# Designing a minibinder against ribosomal protein L7ae

The target is the 50S ribosomal protein L7ae from Bacillaceae.

Target sequence: MNDKALSFLGLAARAGELKSGDDTVLKTVQAKKAHLVIVAGDASANTIKKFTDKTSFYSCPFRVAGTKADLGAAIGKEARTILSVTERGFAKKLIKLIDEEIK

Starting binder sequence: SEFVRELAENLRNSRNVLKDLLKDAKPQFREDLKYYIKVIQELEKKVPEIEGASEEEAKEIVEEIEEIMKKIDPLLDAIYAAMNKEAQ

In silico complex, binder last:
């Protein structure tokens, strides 16, 4: 995950538009309030599968990006496995930034 | 319309999730997965009908889809819970 995406993730967190934690993020997906879910690349295979399937089921954009440490540090917190972005504008910008890193 | 295309894509994505889960499903989940895959396939056939339907007919199709999706969600939760127990 590049520095631009990590910096913008921190901006979304300060704006109050991020949720973290397995159950919290799932609730935002089920309620159709999540506009992007990011799972850390060093999350367990079962965690990545669960969120891949759940986000596909609810047609929520999904990315595997960064590490738990990267995601936590970007938002000024401890390691984080999973985040949801609950505002469409922030989500669209983050998707663009994440996808620019991956060729 | 864009709404109809998005609804069709959502149903297709949902069917593909269920088909993938069926490949390695524990016995207790197989019949429910097979049942809901068939239900989603039938609903996919109804989605094009929305374009020419009355407002009431379109609403009934959308409500049927929403009801089915609500019924599938706890099945998914049970499947992932079973996967987590195996990993521990």

All structures and effects described here come from a structural model, so they are plausible predictions that no experiment has verified.

## 1. Y80V

Y80, in helix 3 of the binder, lies against target residues K50, D53 and K54 and forms a hydrogen bond with D53. With valine in its place, computed binding goes down sharply. The model can no longer position the binder reliably, probably because valine has neither the ring to span these residues nor the hydroxyl to bond with the aspartate.

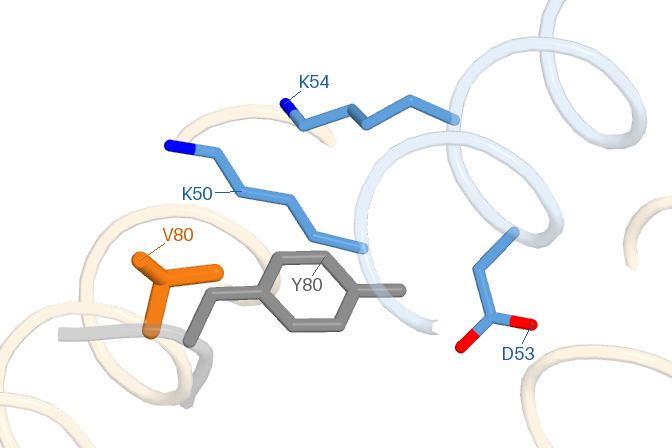
Y80V overlaid on the parent's pose, with the old side chain in gray, the new one in orange, and target residues K50, D53 and K54 in blue. Here and below, any dashes link polar atoms that lie close in one sampled model; the text counts only contacts that most of the models share.

## 2. D77Y

One turn away on helix 3, D77 forms a salt bridge with the target's K54. Mutating it to tyrosine brings a large predicted loss. No dependable binding arrangement remains, which suggests that a bulky, neutral ring cannot stand in for the negative charge beside this lysine.

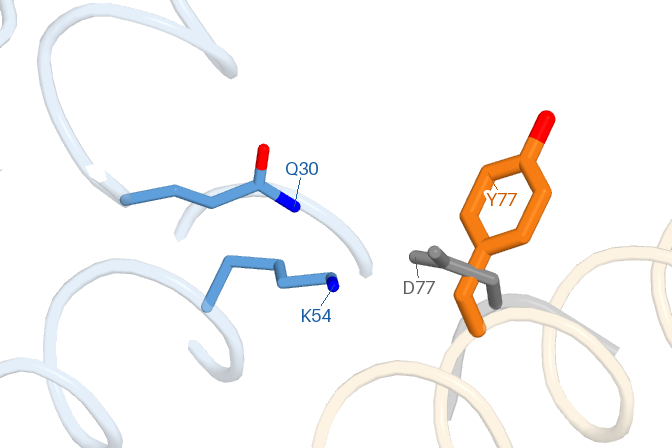
D77Y overlaid on the parent's pose, beside target residues Q30 and K54.

## 3. N10I

In helix 1 of the binder, isoleucine replaces N10, which hydrogen bonds to the target's S59. The modelled interaction gets weaker, and the binder's placement becomes uncertain. A likely cause is that a hydrocarbon side chain offers the serine no bonding partner.

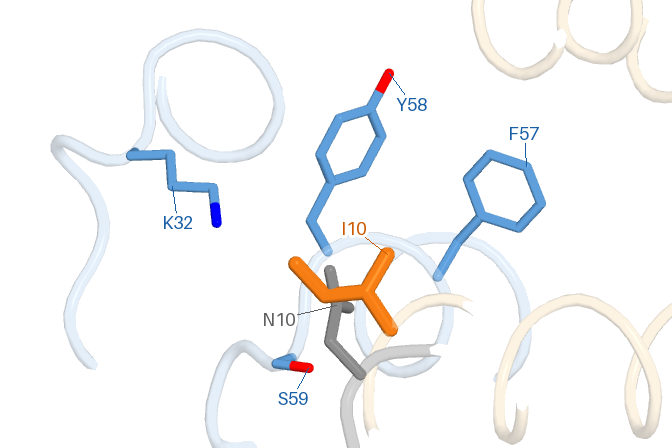
N10I with target residues K32, F57, Y58 and S59.

## 4. L76Y

L76 in helix 3 rests against the ring of the target's F57. When it becomes tyrosine, the modelled interface deteriorates. The binder has no well-defined position, so the reason is tentative: a larger, more rigid side chain with a polar tip may not fit the space that leucine fills.

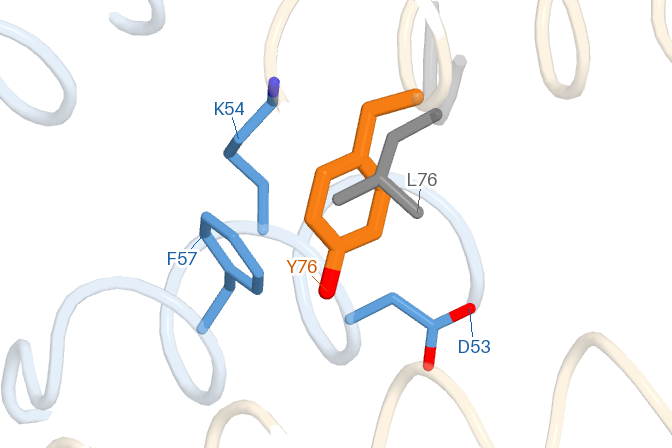
L76Y with target residues D53, K54 and F57.

## 5. N84D

Near the end of helix 3, N84 only grazes the target's N46. This variant substitutes aspartate, which is similar in shape but negatively charged. Computed binding goes up, and N84D enters the parent sequence. The contact with N46 remains marginal and does not explain the gain, although longer-range attraction to this lysine-rich face of the target may contribute.

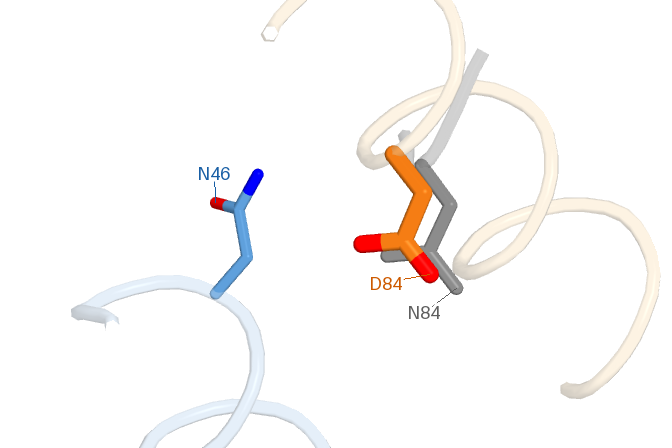
N84D beside target residue N46.

## 6. D73S

The binder's D73, in helix 3, hydrogen bonds to target residues Q30 and Y58 and pairs with the charge of K54. Serine here produces a predicted loss. It keeps only the bond to Q30, presumably because a short, neutral side chain cannot serve all the partners of a carboxylate. The parent sequence retains D73.

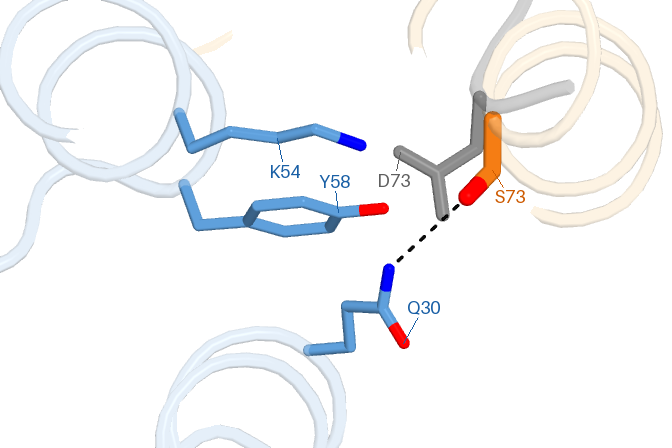
D73S with target residues Q30, K54 and Y58.

## 7. V17A

V17 in helix 1 sits against the target's D53. Trimming it to alanine makes the modelled interaction much weaker, and the model finds no convincing way to seat the binder. Valine's branched, nonpolar shape seems to provide a close fit that a lone methyl group cannot reproduce.

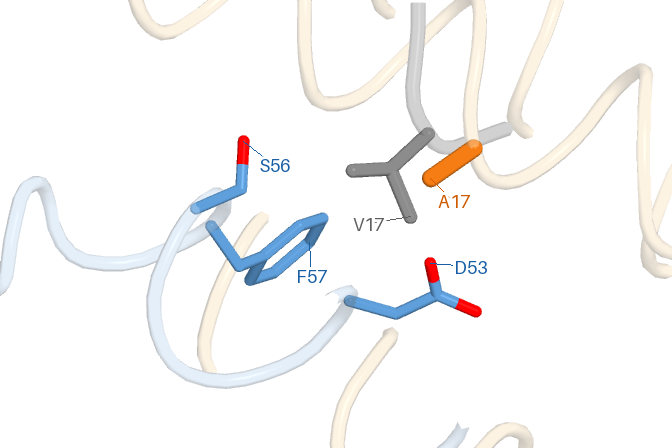
V17A with target residues D53, S56 and F57.

## 8. M69K

Lysine replaces M69, a helix 3 residue that leans on the target's F57. The modelled interface improves, and M69K joins N84D in the parent sequence. K69 still lies against F57 and adds a hydrogen bond to its backbone. Lysine probably suits the site because its long hydrocarbon stem packs much as methionine does, while its charged tip can meet polar groups.

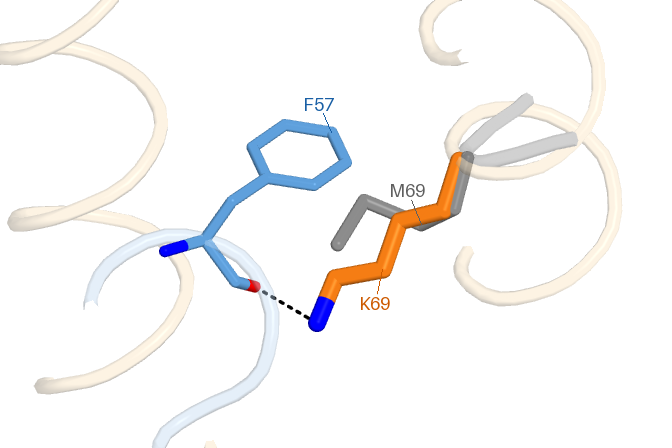
M69K beside target residue F57.

## 9. E86A

E86, at the end of helix 3, has no lasting contact with the target. Changing it to alanine leaves computed binding about the same. Alanine makes no stable contact either, consistent with a position outside the interface. The mutation is not carried forward.

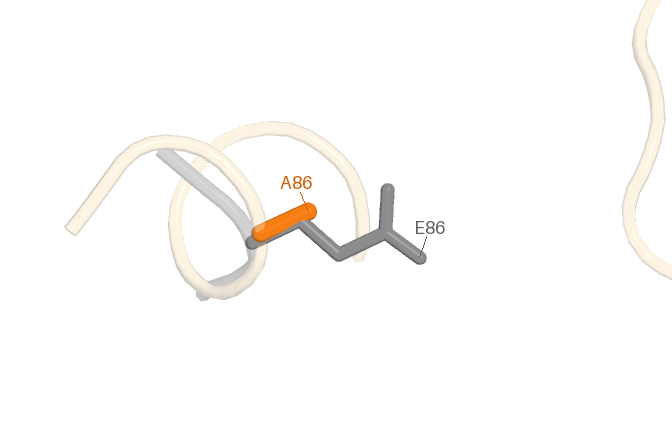
E86A, with no target residue near enough to be drawn.

## 10. L21Y

L21 in helix 1 lightly brushes target residues K49 and D53. With tyrosine here, the modelled interface deteriorates severely. The new ring lies against both residues and hydrogen bonds to D53, but the binder's Y80 loses its packing against that aspartate. The added contacts appear to come at the expense of a more valuable one.

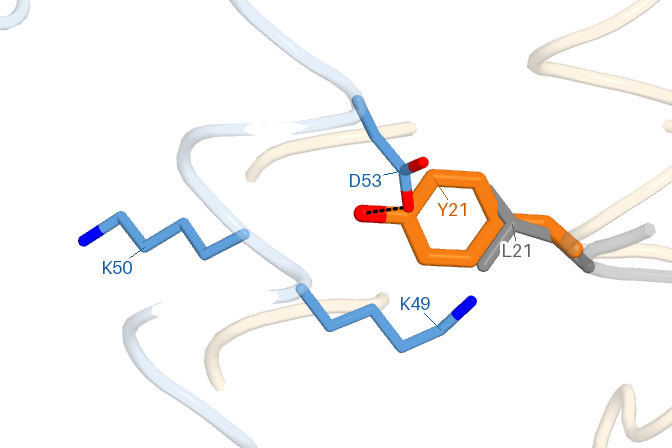
L21Y with target residues K49, K50 and D53.

## 11. S14D

The small helix 1 residue S14 lies close against the target's F57. Its mutation to aspartate causes a large predicted loss. D14 still touches F57, so the contact alone does not account for the result. One plausible cost is stripping water from a charged group to hold it beside a nonpolar ring.

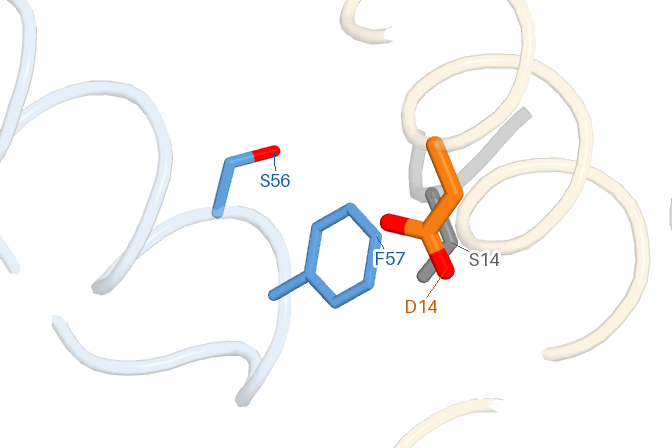
S14D with target residues S56 and F57.

## 12. D84G

The parent sequence's D84, in slight contact with the target's N46, now becomes glycine. Computed binding goes down, so aspartate stays. Glycine has no persistent contact with the target, but the missing charge or a floppier end to helix 3 may matter more than the loss of so faint a touch.

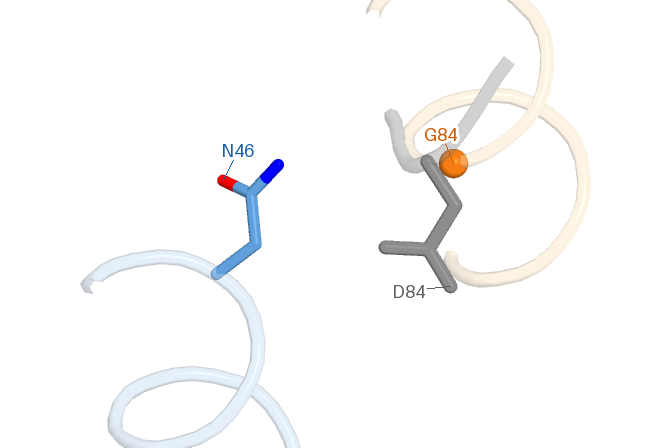
D84G beside target residue N46.

## 13. L21H

This variant places histidine at the binder's L21, which is just within reach of target residues K49 and D53. The modelled interaction is essentially unchanged, and leucine is kept. H21 hydrogen bonds to D53, and the binder's M83 gains contact with the target's N46. Unlike tyrosine, the smaller ring leaves the packing of binder residue Y80 intact, which may be why it is tolerated.

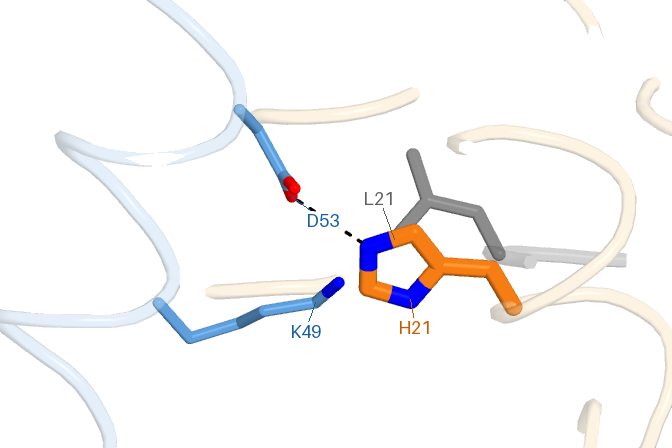
L21H with target residues K49 and D53.

## 14. V17K

The binder's V17, which touches the target's D53, is mutated to positively charged lysine. Computed binding drops steeply. Although a salt bridge with the aspartate looks possible on paper, the model yields no trustworthy complex. The space is probably too confined for a long, charged side chain.

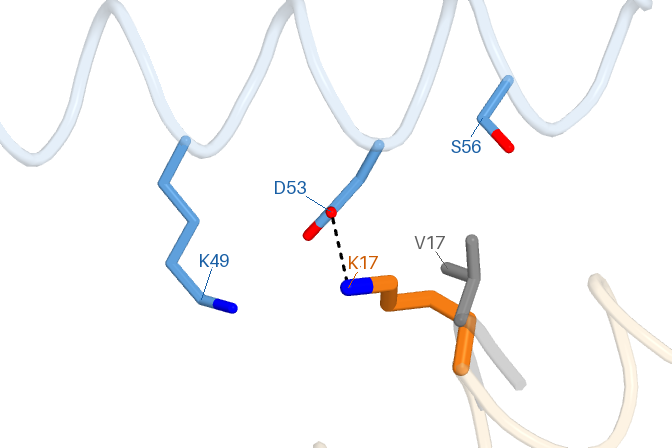
V17K with target residues K49, D53 and S56.

## 15. V17H

Histidine takes the place of the same valine opposite the target's D53. The predicted loss is large, and the binder's location on the target is left unresolved. A flat, polar ring is likely a poor match for a space that suits compact valine.

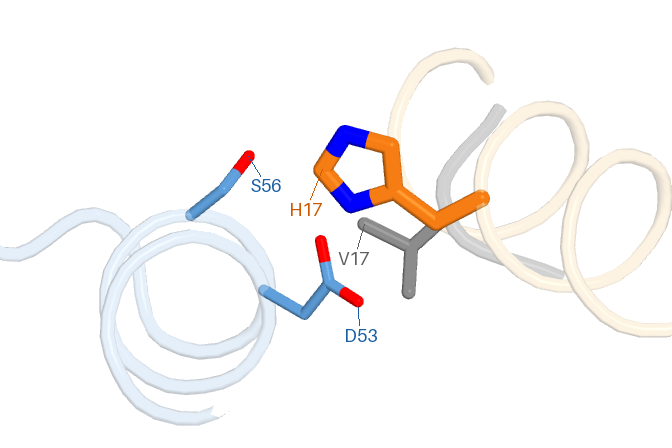
V17H with target residues D53 and S56.

## 16. V17N

Asparagine, closer to valine in size, now replaces the binder's V17 against the target's D53. The modelled interaction gets far weaker, even though N17 preserves that contact. Together with the alanine, lysine and histidine variants, this suggests that the position needs valine's shape and nonpolar character as well as its size.

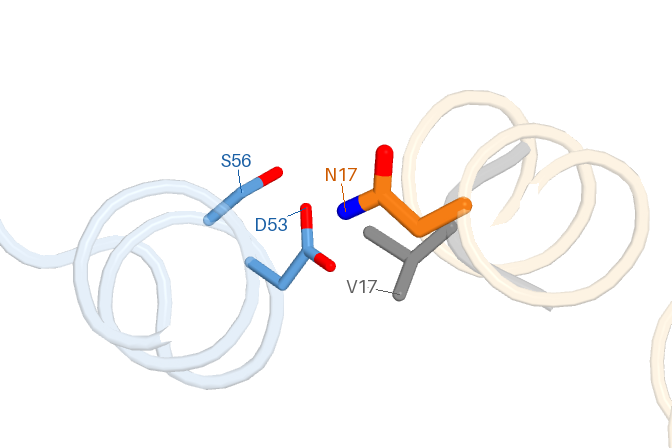
V17N with target residues D53 and S56.

## 17. E55D

The binder's E55, early in helix 3, makes no sustained contact with the target. Aspartate shortens it while keeping the charge. The modelled interface improves, and E55D is added to the parent sequence.

D55 does not engage the target either, but contacts shift elsewhere. The binder's N10 settles against the target's S59, its N13 hydrogen bonds to the same serine, and its V17 reaches the target's S56. Meanwhile, binder residue K69 loses its bond to the backbone of the target's F57. A small adjustment of the helices could be responsible, though the contacts do not show how.

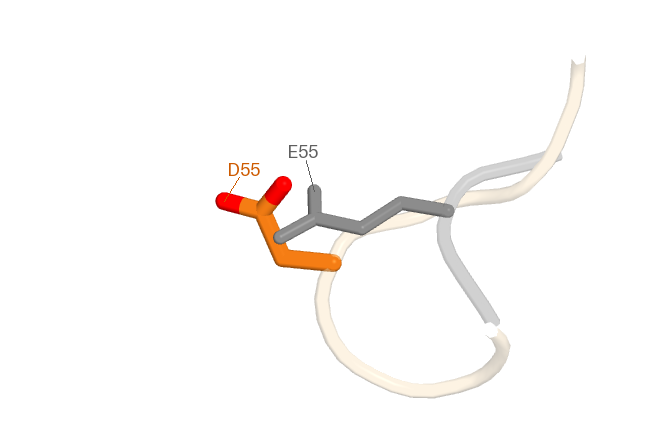
E55D, with no target residue near enough to be drawn.

## 18. K69L

In the parent sequence, K69 now lies along target residues F57 and Y58. On mutation to leucine, computed binding falls a long way. L69 touches only F57. In helix 1, N10 loses its packing and N13 its hydrogen bond with the target's S59, while S14 loses a bond to the target's F57 backbone. Lysine and the original methionine are both long and unbranched, so shorter, branched leucine may alter how both helices sit.

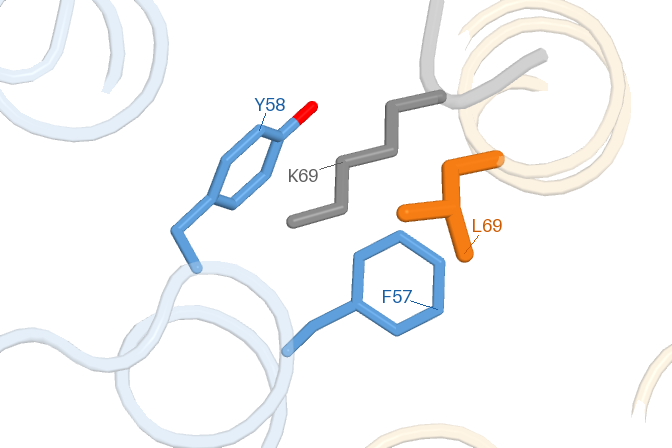
K69L with target residues F57 and Y58.

## 19. N10F

Phenylalanine replaces the binder's N10, which both touches and hydrogen bonds to the target's S59. The modelled interface deteriorates greatly. F10 contacts the target's F57 instead, and the binder's N13 gains a bond to the backbone of target residue S56. Further along helix 1, however, S14 loses its bond to the F57 backbone, V17 its contact with S56, and L18 its contact with F57. As with isoleucine, a nonpolar side chain gives up the bond to S59, and this ring may also displace the helix.

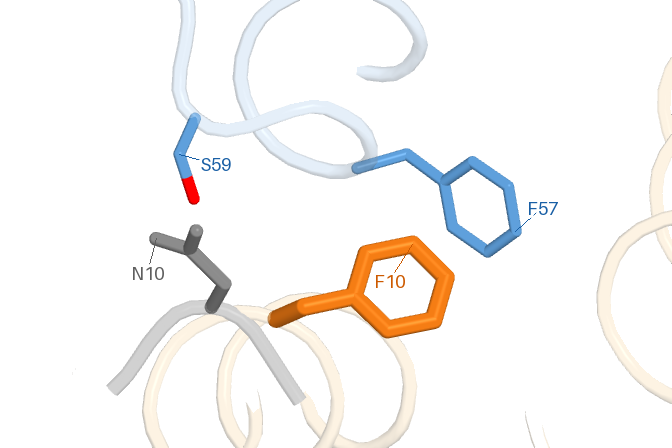
N10F with target residues F57 and S59.

## The final design and what the target favors

The best design combines E55D, M69K and N84D, and its computed binding is far stronger than that of the starting binder.

Final sequence: SEFVRELAENLRNSRNVLKDLLKDAKPQFREDLKYYIKVIQELEKKVPEIEGASDEEAKEIVEEIEEIKKKIDPLLDAIYAAMDKEAQ

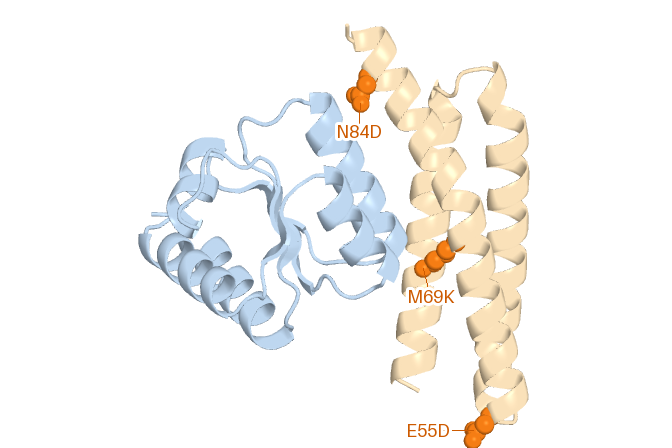
The final complex, with the target in pale blue, the binder in pale orange, and the side chains changed by E55D, M69K and N84D as orange spheres.

The predictions favor a binder whose helices 1 and 3 enclose the target's F57, using S14, V17, L18, K69, I72 and L76. Within this group they prefer a small, uncharged residue at position 14, valine at 17, leucine over tyrosine at 76, and a long, flexible side chain with a charged tip at 69.

Around this core, they favor specific polar partners. The binder's Y80 covers target residues K50, D53 and K54. Its carboxylates at 73 and 77 pair with K54, with D73 also bonding to the target's Q30 and Y58, and its asparagines at 10 and 13 meet the target's S59. Binder residues D20 and E66 form salt bridges with target residues K49 and K32, respectively, although no variant tests them. Aspartate is preferred at binder positions 55 and 84 for less evident reasons.

The changes to avoid, by these predictions, are removing the charges that face the target's K54, shrinking binder residues 17 or 80, making 17 polar, placing a negative charge at 14, putting leucine at 69, and making 10 hydrophobic. Extra bulk is also disfavored when, as with tyrosine at 21, it gains new contacts while disturbing established ones.